# Mutating a minibinder against a response regulator

The target is a response regulator from Eubacteriales, possibly a single domain of it.

Target sequence: MVQLPFLIFADMKQAESQEDDVSIEGMRILLAEDNELNMEIAEFLLTNVGAEITKASNGKEAVEAFEKSGVGEINVILMDIMMPVMDGLEATREIRTMNRSDASAVAIIAMTANAFAEDKSKALKAGMDEYLTKPLESEKLIRALSRYKYN

Starting binder sequence: SNIDEAELRRVLFEIFEELLREHGKEPDPENRAKFEEAFRQLRFYHRNGSLTDDEAFELFRRLMRRLLSQ

Predicted structure:
């Protein structure tokens, strides 16, 4: 408990003055989405503001893409929860148990159509760091991603 | 964005007709359904402010090229 209040206090007080912190230019994002049109839309929105996208069309592909990446190569993972083959919760658990130094630290943001508290709790228990509801609004998406710019 | 939904639809339909010609296709019911699918998605993001007019036009071209190549 002591560590959490200290970290939150220091981060909030030190970072509040930097307007450029909402920029995601140059961020390397692994985007896991099974719907082709949703994938194209999300990639378009993110690349328009300078992000670099690695695409995965299900949880298994997301795990494989992360595994193939170098340590620190992926700043953040946008993980749809509901996907065929392997869902986003299972993919997150697989990533978090990998034997590599960034497996526990890489930011994983859930994307879901449902905003129920039970769904949020399941995402946290699987090891996800944040939870966004679809459809995504670009301001909310960019702000959430920017928190992990220095990952 | 400055344009309303009716104008957005009109402009996107003109782009759709151009893309049909490029792909050697007709505005038959199957291809019109592809237009409606792409328009529905773009209408949402255009209306919620995630896309400017020009961004909606460019994204529509990308979505339709994907759909017409299937």
């Amino acid at each position: 408990m002591v560590q959490l209040p200290f970290l939150i206090f220091a981060d909030m007080k030190q970072a509040e003055s930097q307007e450029d912190d909402v920029s995601i230019e140059g961020m390397r994002i692994l985007l896991a989405e099974d719907n082709e049109l949703n994938m194209e839309i999300a990639e378009f929105l993110l690349t328009n503001v300078g992000a670099e996208i690695t695409k995965a069309s299900n949880g298994k592909e997301a795990v494989e893409a992360f595994e193939k990446s170098g340590v620190g190569e992926i700043n953040v993972i946008l993980m749809d929860i509901m996907m065929p083959v392997m869902d986003g919760l299972e993919a997150t658990r697989e990533i978090r148990t990998m034997n590599r130094s960034d497996a526990s630290a890489v930011a994983i943001i859930a994307m879901t159509a449902n905003a129920f508290a039970e769904d949020k709790s399941k995402a946290l228990k699987a090891g996800m760091d944040e939870y966004l509801t679809k459809p995504l609004e670009s301001e909310k998406l960019i702000r959430a991603l920017s928190r992990y710019k220095y990952n | 964005s400055n344009i309303d939904e009716a104008e957005l639809r009109r402009v996107l339909f003109e782009i759709f007709e151009e893309l049909l010609r490029e792909h050697g296709k007709e505005p038959d019911p199957e291809n019109r359904a592809k237009f409606e699918e792409a328009f529905r998605q773009l209408r949402f993001y255009h209306r919620n402010g995630s896309l400017t007019d020009d961004e909606a036009f460019e994204l529509f071209r990308r979505l339709m090229r994907r759909l017409l190549s299937q």

All structures and binding outcomes here are computational estimates, and none has been measured.

## Step 1: S50H/L59I

Q: Does S50H/L59I make the binder–target association less stable?

A: Yes, it is predicted to be less stable, so the starting design stays. In the binder's loop, His50 rests against target Glu137, where Ser50 had a hydrogen bond to the backbone of target Ser138. On helix 3, Ile59 keeps target Ile41 and Phe44 and adds Glu40. The whole binder also shifts, and neither mutation can be blamed alone.

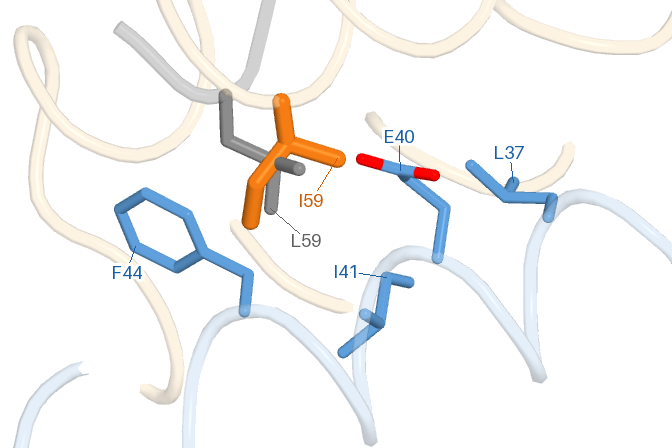
L59I near target Leu37, Glu40, Ile41 and Phe44, with the old side chain gray, the new one orange and target residues blue. The close-ups each come from a single predicted structure, whose polar contacts are dashed; the discussion ignores those that don't recur across predictions.

## Step 2: L67A

Q: Consider L67A. Does it raise, lower or preserve binding?

A: It lowers predicted binding and is dropped. Binder Leu67, on helix 3, lies against target Leu37, while alanine makes no lasting contact. A methyl group is probably too short to cover that nonpolar side chain.

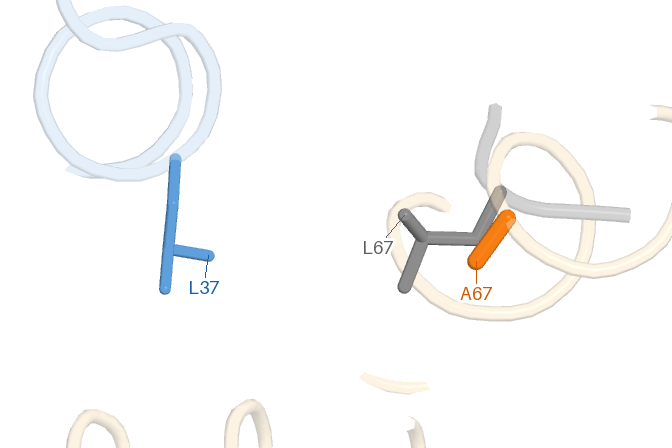
L67A beside target Leu37.

## Step 3: L59M

Q: If the best design so far acquires L59M, which way does binding move?

A: Sharply downward, the prediction says. Binder Leu59 sits against target Ile41 and Phe44, but with methionine no reliable binding arrangement emerges. Both side chains are hydrophobic, so leucine's shape may be what matters.

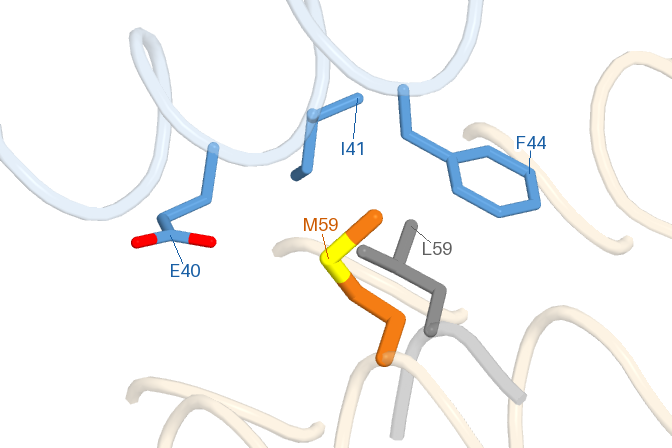
L59M with target Glu40, Ile41 and Phe44.

## Step 4: Y45L/L59K

Q: Where does Y45L/L59K land relative to the best design so far?

A: Far below it in predicted binding, and the binder cannot be placed with confidence. Originally its Tyr45, on helix 2, covers target Ile41 and Leu45. Losing that ring could hurt, as could putting a charge into the nonpolar contact at binder position 59.

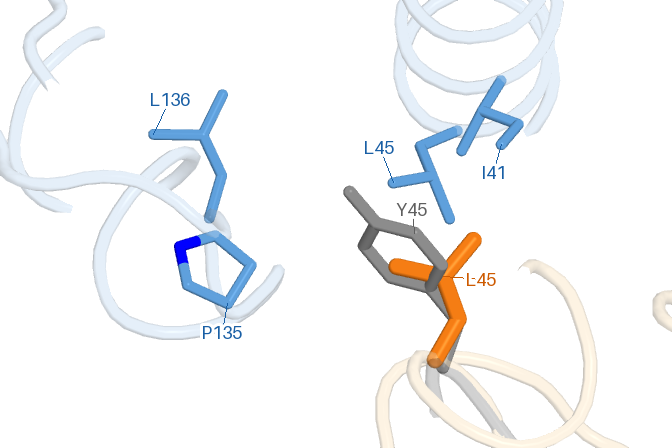
Y45L, overlaid on the earlier design's pose, with target Ile41, Leu45, Pro135 and Leu136.

## Step 5: E58A

Q: Does E58A weaken or strengthen the association?

A: It greatly weakens the modelled association, leaving the binder's position uncertain. Binder Glu58, on helix 3, lies against target Phe44. Glutamate has a short hydrocarbon stretch that can cover part of a ring, and alanine may lack the reach.

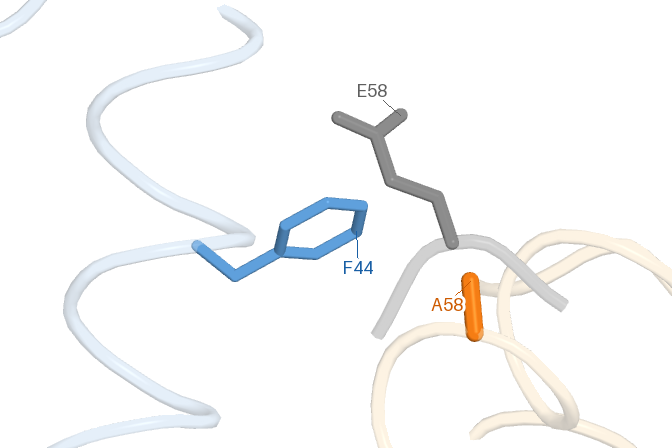
E58A beside target Phe44.

## Step 6: S50Q

Q: Does S50Q make the complex less stable?

A: Yes, its computed stability falls. Binder Gln50 still touches target Ser138 but lacks serine's hydrogen bond to that backbone, and binder Leu63 loses target Ile41. The short hydroxyl side chain may suit this spacing better than a long amide.

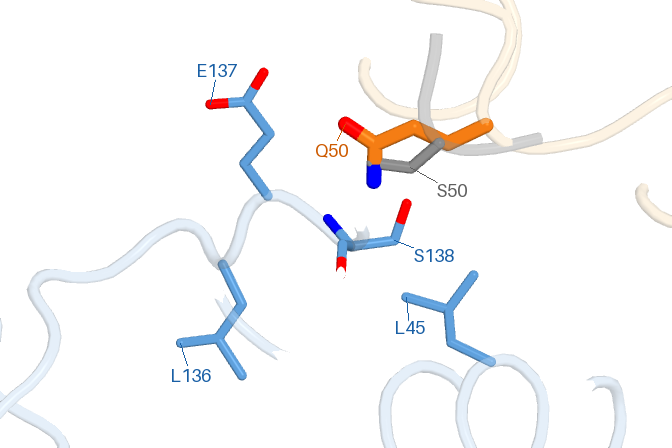
S50Q with target Leu45, Leu136, Glu137 and Ser138.

## Step 7: L59M/R62L

Q: Take L59M/R62L. Is binding raised, lowered or preserved?

A: It is predicted to be much lower, with no dependable model of the complex. Binder Leu59 and Arg62, a helical turn apart, both originally touch target Phe44. Since L59M alone fares very poorly, this says little about R62L.

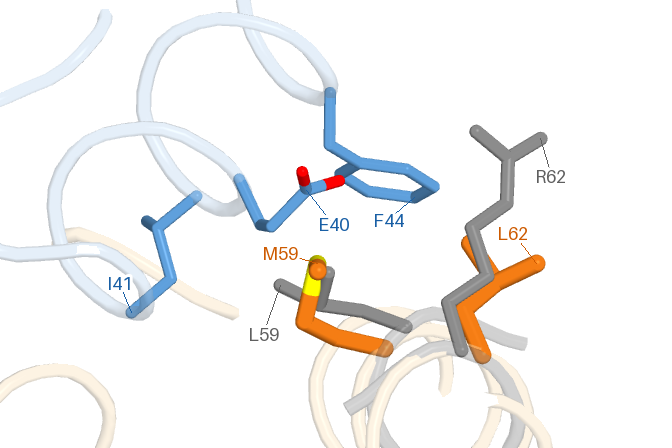
L59M/R62L with target Glu40, Ile41 and Phe44.

## Step 8: S50A/L59E

Q: Suppose the binder acquires S50A/L59E. Where does binding go?

A: Steeply down in the prediction, which settles on no trustworthy placement. Alanine lacks the hydroxyl of binder Ser50, and Glu59 would bring a negative charge to target Ile41 and Phe44, near the acidic Glu40. Either could contribute.

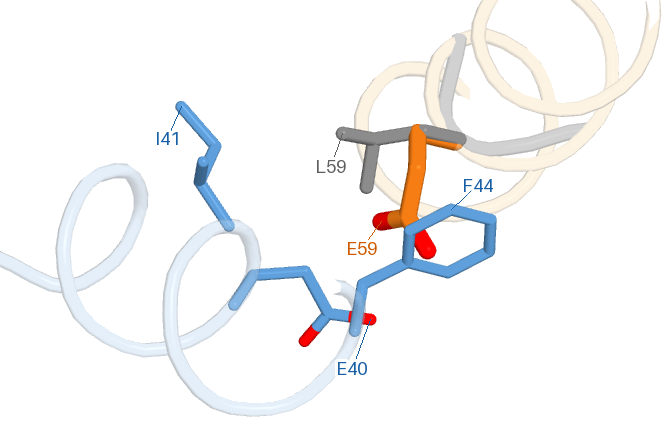
L59E, superposed on the earlier design's pose, with target Glu40, Ile41 and Phe44.

## Step 9: E37Y

Q: Where does E37Y land against the best design so far, still the starting sequence?

A: Below it in expected binding. On helix 2, binder Tyr37 keeps glutamate's contact with target Leu37 and adds a hydrogen bond to target Asn35. However, binder Gln41 and Leu63 both lose target Ile41, which may outweigh the new bond.

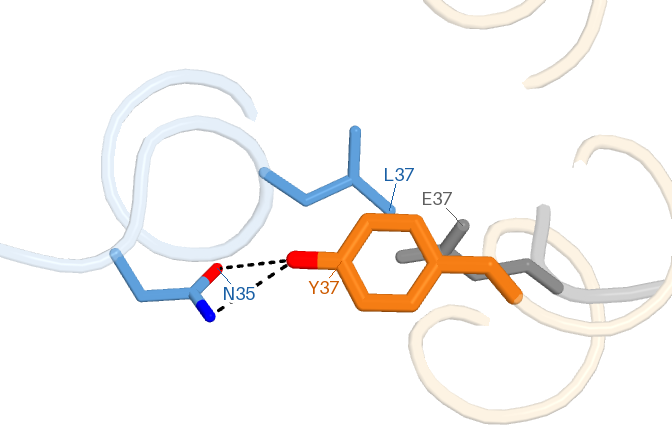
E37Y with target Asn35 and Leu37.

## Step 10: E55Q

Q: Does E55Q weaken or strengthen the binder's hold?

A: It strengthens the predicted hold and is carried forward. On helix 3, binder Gln55 leans on target Phe44 as glutamate did, and binder Arg66 gains packing against target Glu36. A neutral amide of similar size is plausibly easier to place beside an aromatic ring than a charge.

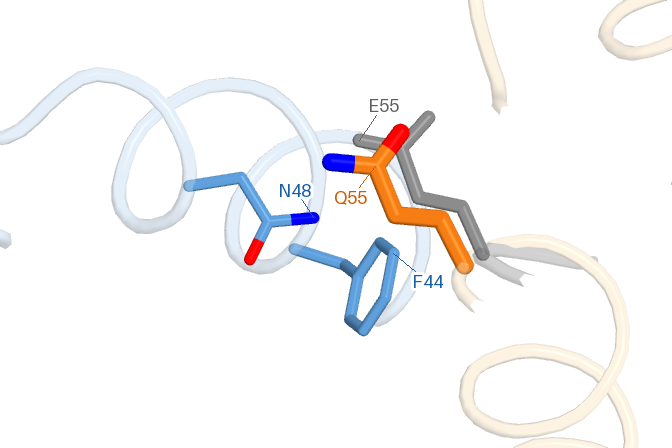
E55Q with target Phe44 and Asn48.

## Step 11: L59W

Q: With E55Q in place, does L59W destabilize the association?

A: Yes, severely, according to the prediction. No convincing bound structure is found. Tryptophan is probably too bulky for the space binder Leu59 fills against target Ile41 and Phe44, and leucine stays.

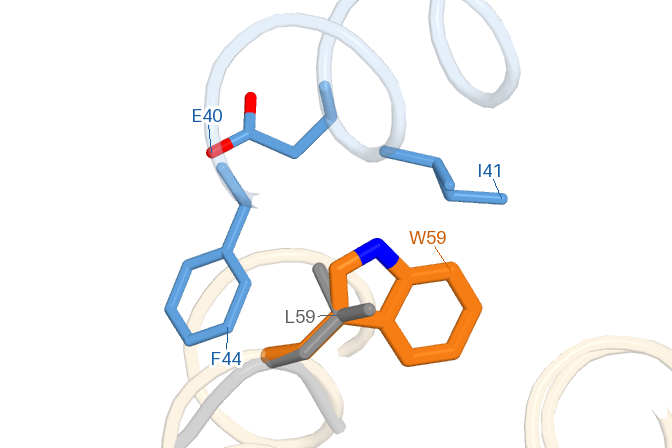
L59W, overlaid on the earlier design's pose, with target Glu40, Ile41 and Phe44.

## Step 12: N48L/R66K

Q: Consider N48L/R66K. Does it raise, lower or preserve binding?

A: It lowers computed binding, and neither mutation is kept. On helix 2, binder Leu48 settles against target Glu137, which asparagine only grazed. On helix 3, Lys66 keeps arginine's salt bridge to target Glu40 but loses the one to Glu36, along with packing on target Glu36 and Leu37. Those losses may dominate, though the mutations are not separated here.

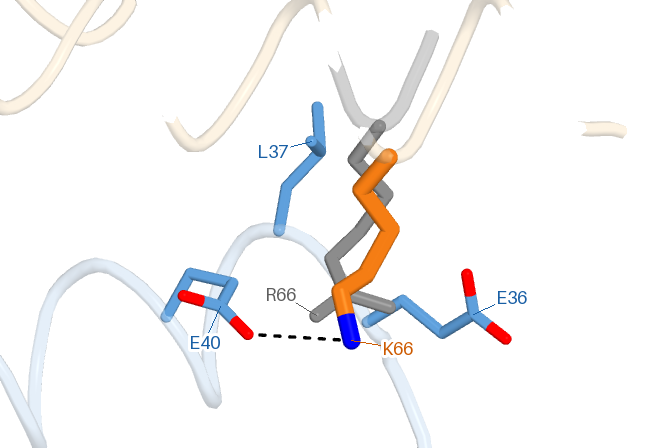
R66K with target Glu36, Leu37 and Glu40.

## Step 13: R66I

Q: If the best design so far acquires R66I, which way does binding move?

A: Upward, by prediction, so R66I joins E55Q. Binder Ile66 gives up arginine's salt bridges but fits against target Glu36, Leu37 and Glu40, while binder Arg62 now pairs with Glu40. Compact packing, with a neighbor supplying the charge, may explain the gain, which comes even though binder Ser50 loses its bond to the target Ser138 backbone.

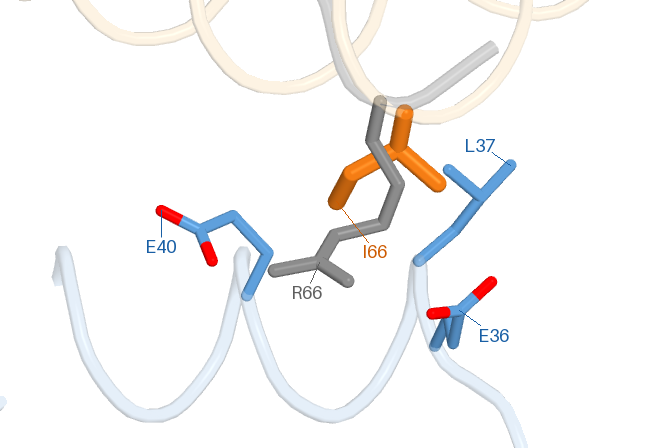
R66I with target Glu36, Leu37 and Glu40.

## Step 14: L63W

Q: Where does L63W land relative to the best design so far?

A: Far below it in modelled binding, so it is discarded. On helix 3, binder Trp63 retains leucine's contacts with target Leu37, Glu40 and Ile41 and adds a hydrogen bond to the Leu37 backbone. Binder Gln70 also bonds to target Glu36, while binder Gln41 loses target Ile41. Crowding is possible, but these contacts do not explain so large a fall.

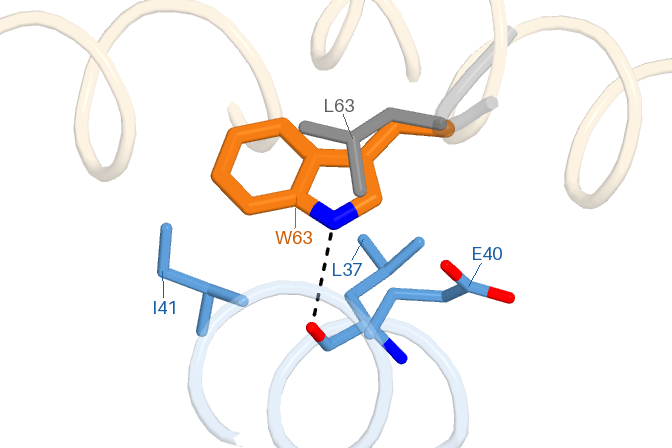
L63W with target Leu37, Glu40 and Ile41.

## Step 15: Q41H/N48Q

Q: Does Q41H/N48Q weaken or strengthen the association?

A: It strengthens the predicted association, and both mutations are kept. On helix 2, binder His41 touches target Ile41 as glutamine did. Binder Asn48 had no consistent partner, whereas the longer Gln48 reaches target Glu137 and hydrogen-bonds to the Ser138 backbone. The binder's Phe44 also gains target Glu137, though its Leu51 leaves target Phe44. The new hold on the target's loop is a plausible cause, but neither mutation is tested alone.

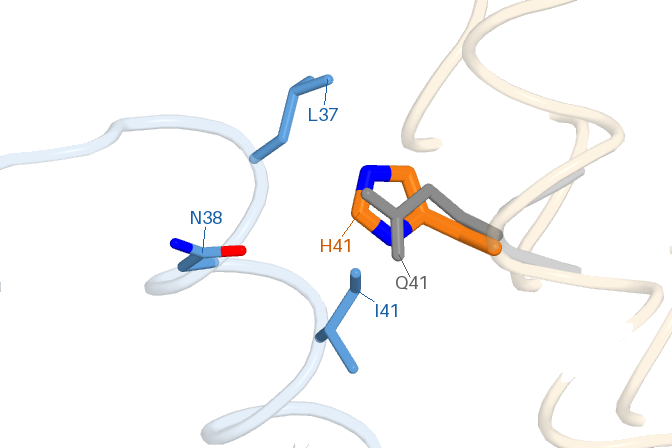
Q41H with target Leu37, Asn38 and Ile41.

## Step 16: L67M

Q: Does L67M make the association less stable?

A: No, predicted stability is about the same, and binder Leu67 stays. Methionine touches target Leu37 just as leucine does. Together with L67A, this suggests that nonpolar reach matters more here than exact shape.

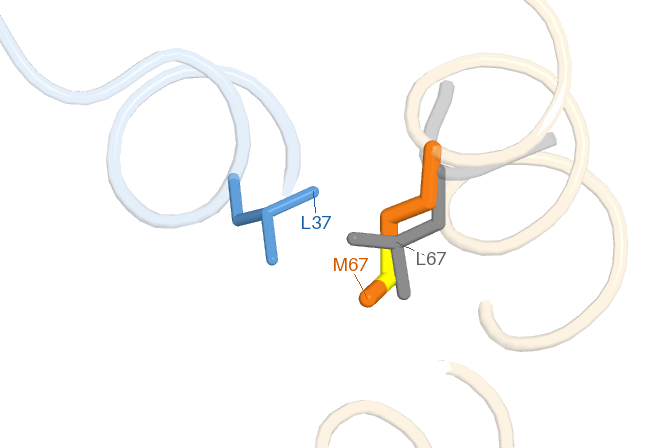
L67M beside target Leu37.

## Step 17: L59I

Q: Consider L59I as a single mutation. Does it raise, lower or preserve binding?

A: It greatly lowers expected binding and is rejected. Binder Ile59 keeps target Phe44 but loses Ile41, and new contacts from binder His41 to target Leu37 and Asn38 do not compensate. Isoleucine branches closer to the backbone than leucine, which probably spoils the fit.

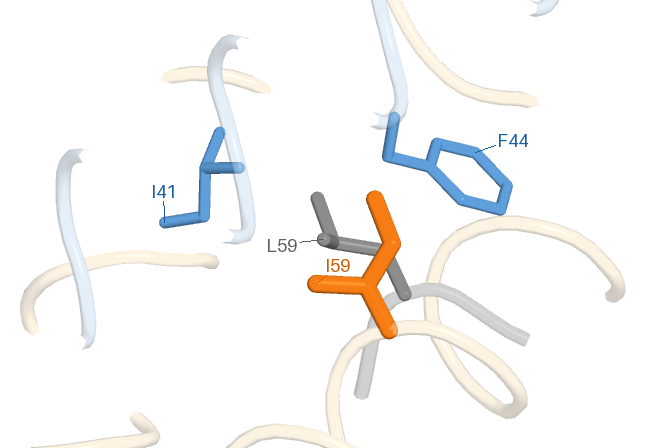
L59I with target Ile41 and Phe44.

## The design with Q41H/N48Q/E55Q/R66I

The best design overall comes from step 15 and is predicted to bind far better than the start, with a confidently modelled interface.

Final binder sequence: SNIDEAELRRVLFEIFEELLREHGKEPDPENRAKFEEAFRHLRFYHRQGSLTDDQAFELFRRLMRILLSQ

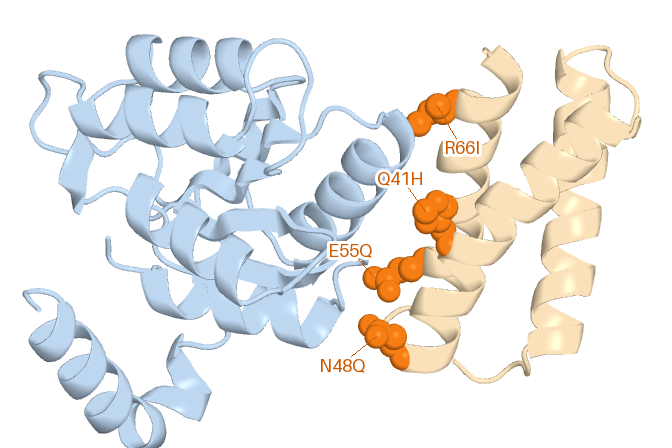
The final complex, with the target pale blue, the binder pale orange and the Q41H/N48Q/E55Q/R66I side chains as orange spheres.

## What this target wants from a binder

The predictions favor close packing over the target's helical patch of Leu37, Ile41, Phe44 and Leu45. Binder Leu59 and Leu63 form the center, flanked by His41 and Tyr45, with leucine or methionine at position 67. Around target Phe44, they favor a neutral glutamine at binder position 55 and keeping Glu58.

At one edge, they favor binder Ile66 for packing, with Arg62 pairing with target Glu40. At the other, the preferred design meets the target's Pro135 to Ser138 stretch with the ring of binder Phe44 and hydrogen bonds from Tyr45, Gln48 and Ser50.

The predictions argue most consistently against replacing binder Leu59, since every variant that does so loses ground. They also disfavor alanine at binder positions 58 and 67, glutamine at 50, and large aromatic rings at 37 and 63, even when those rings add hydrogen bonds.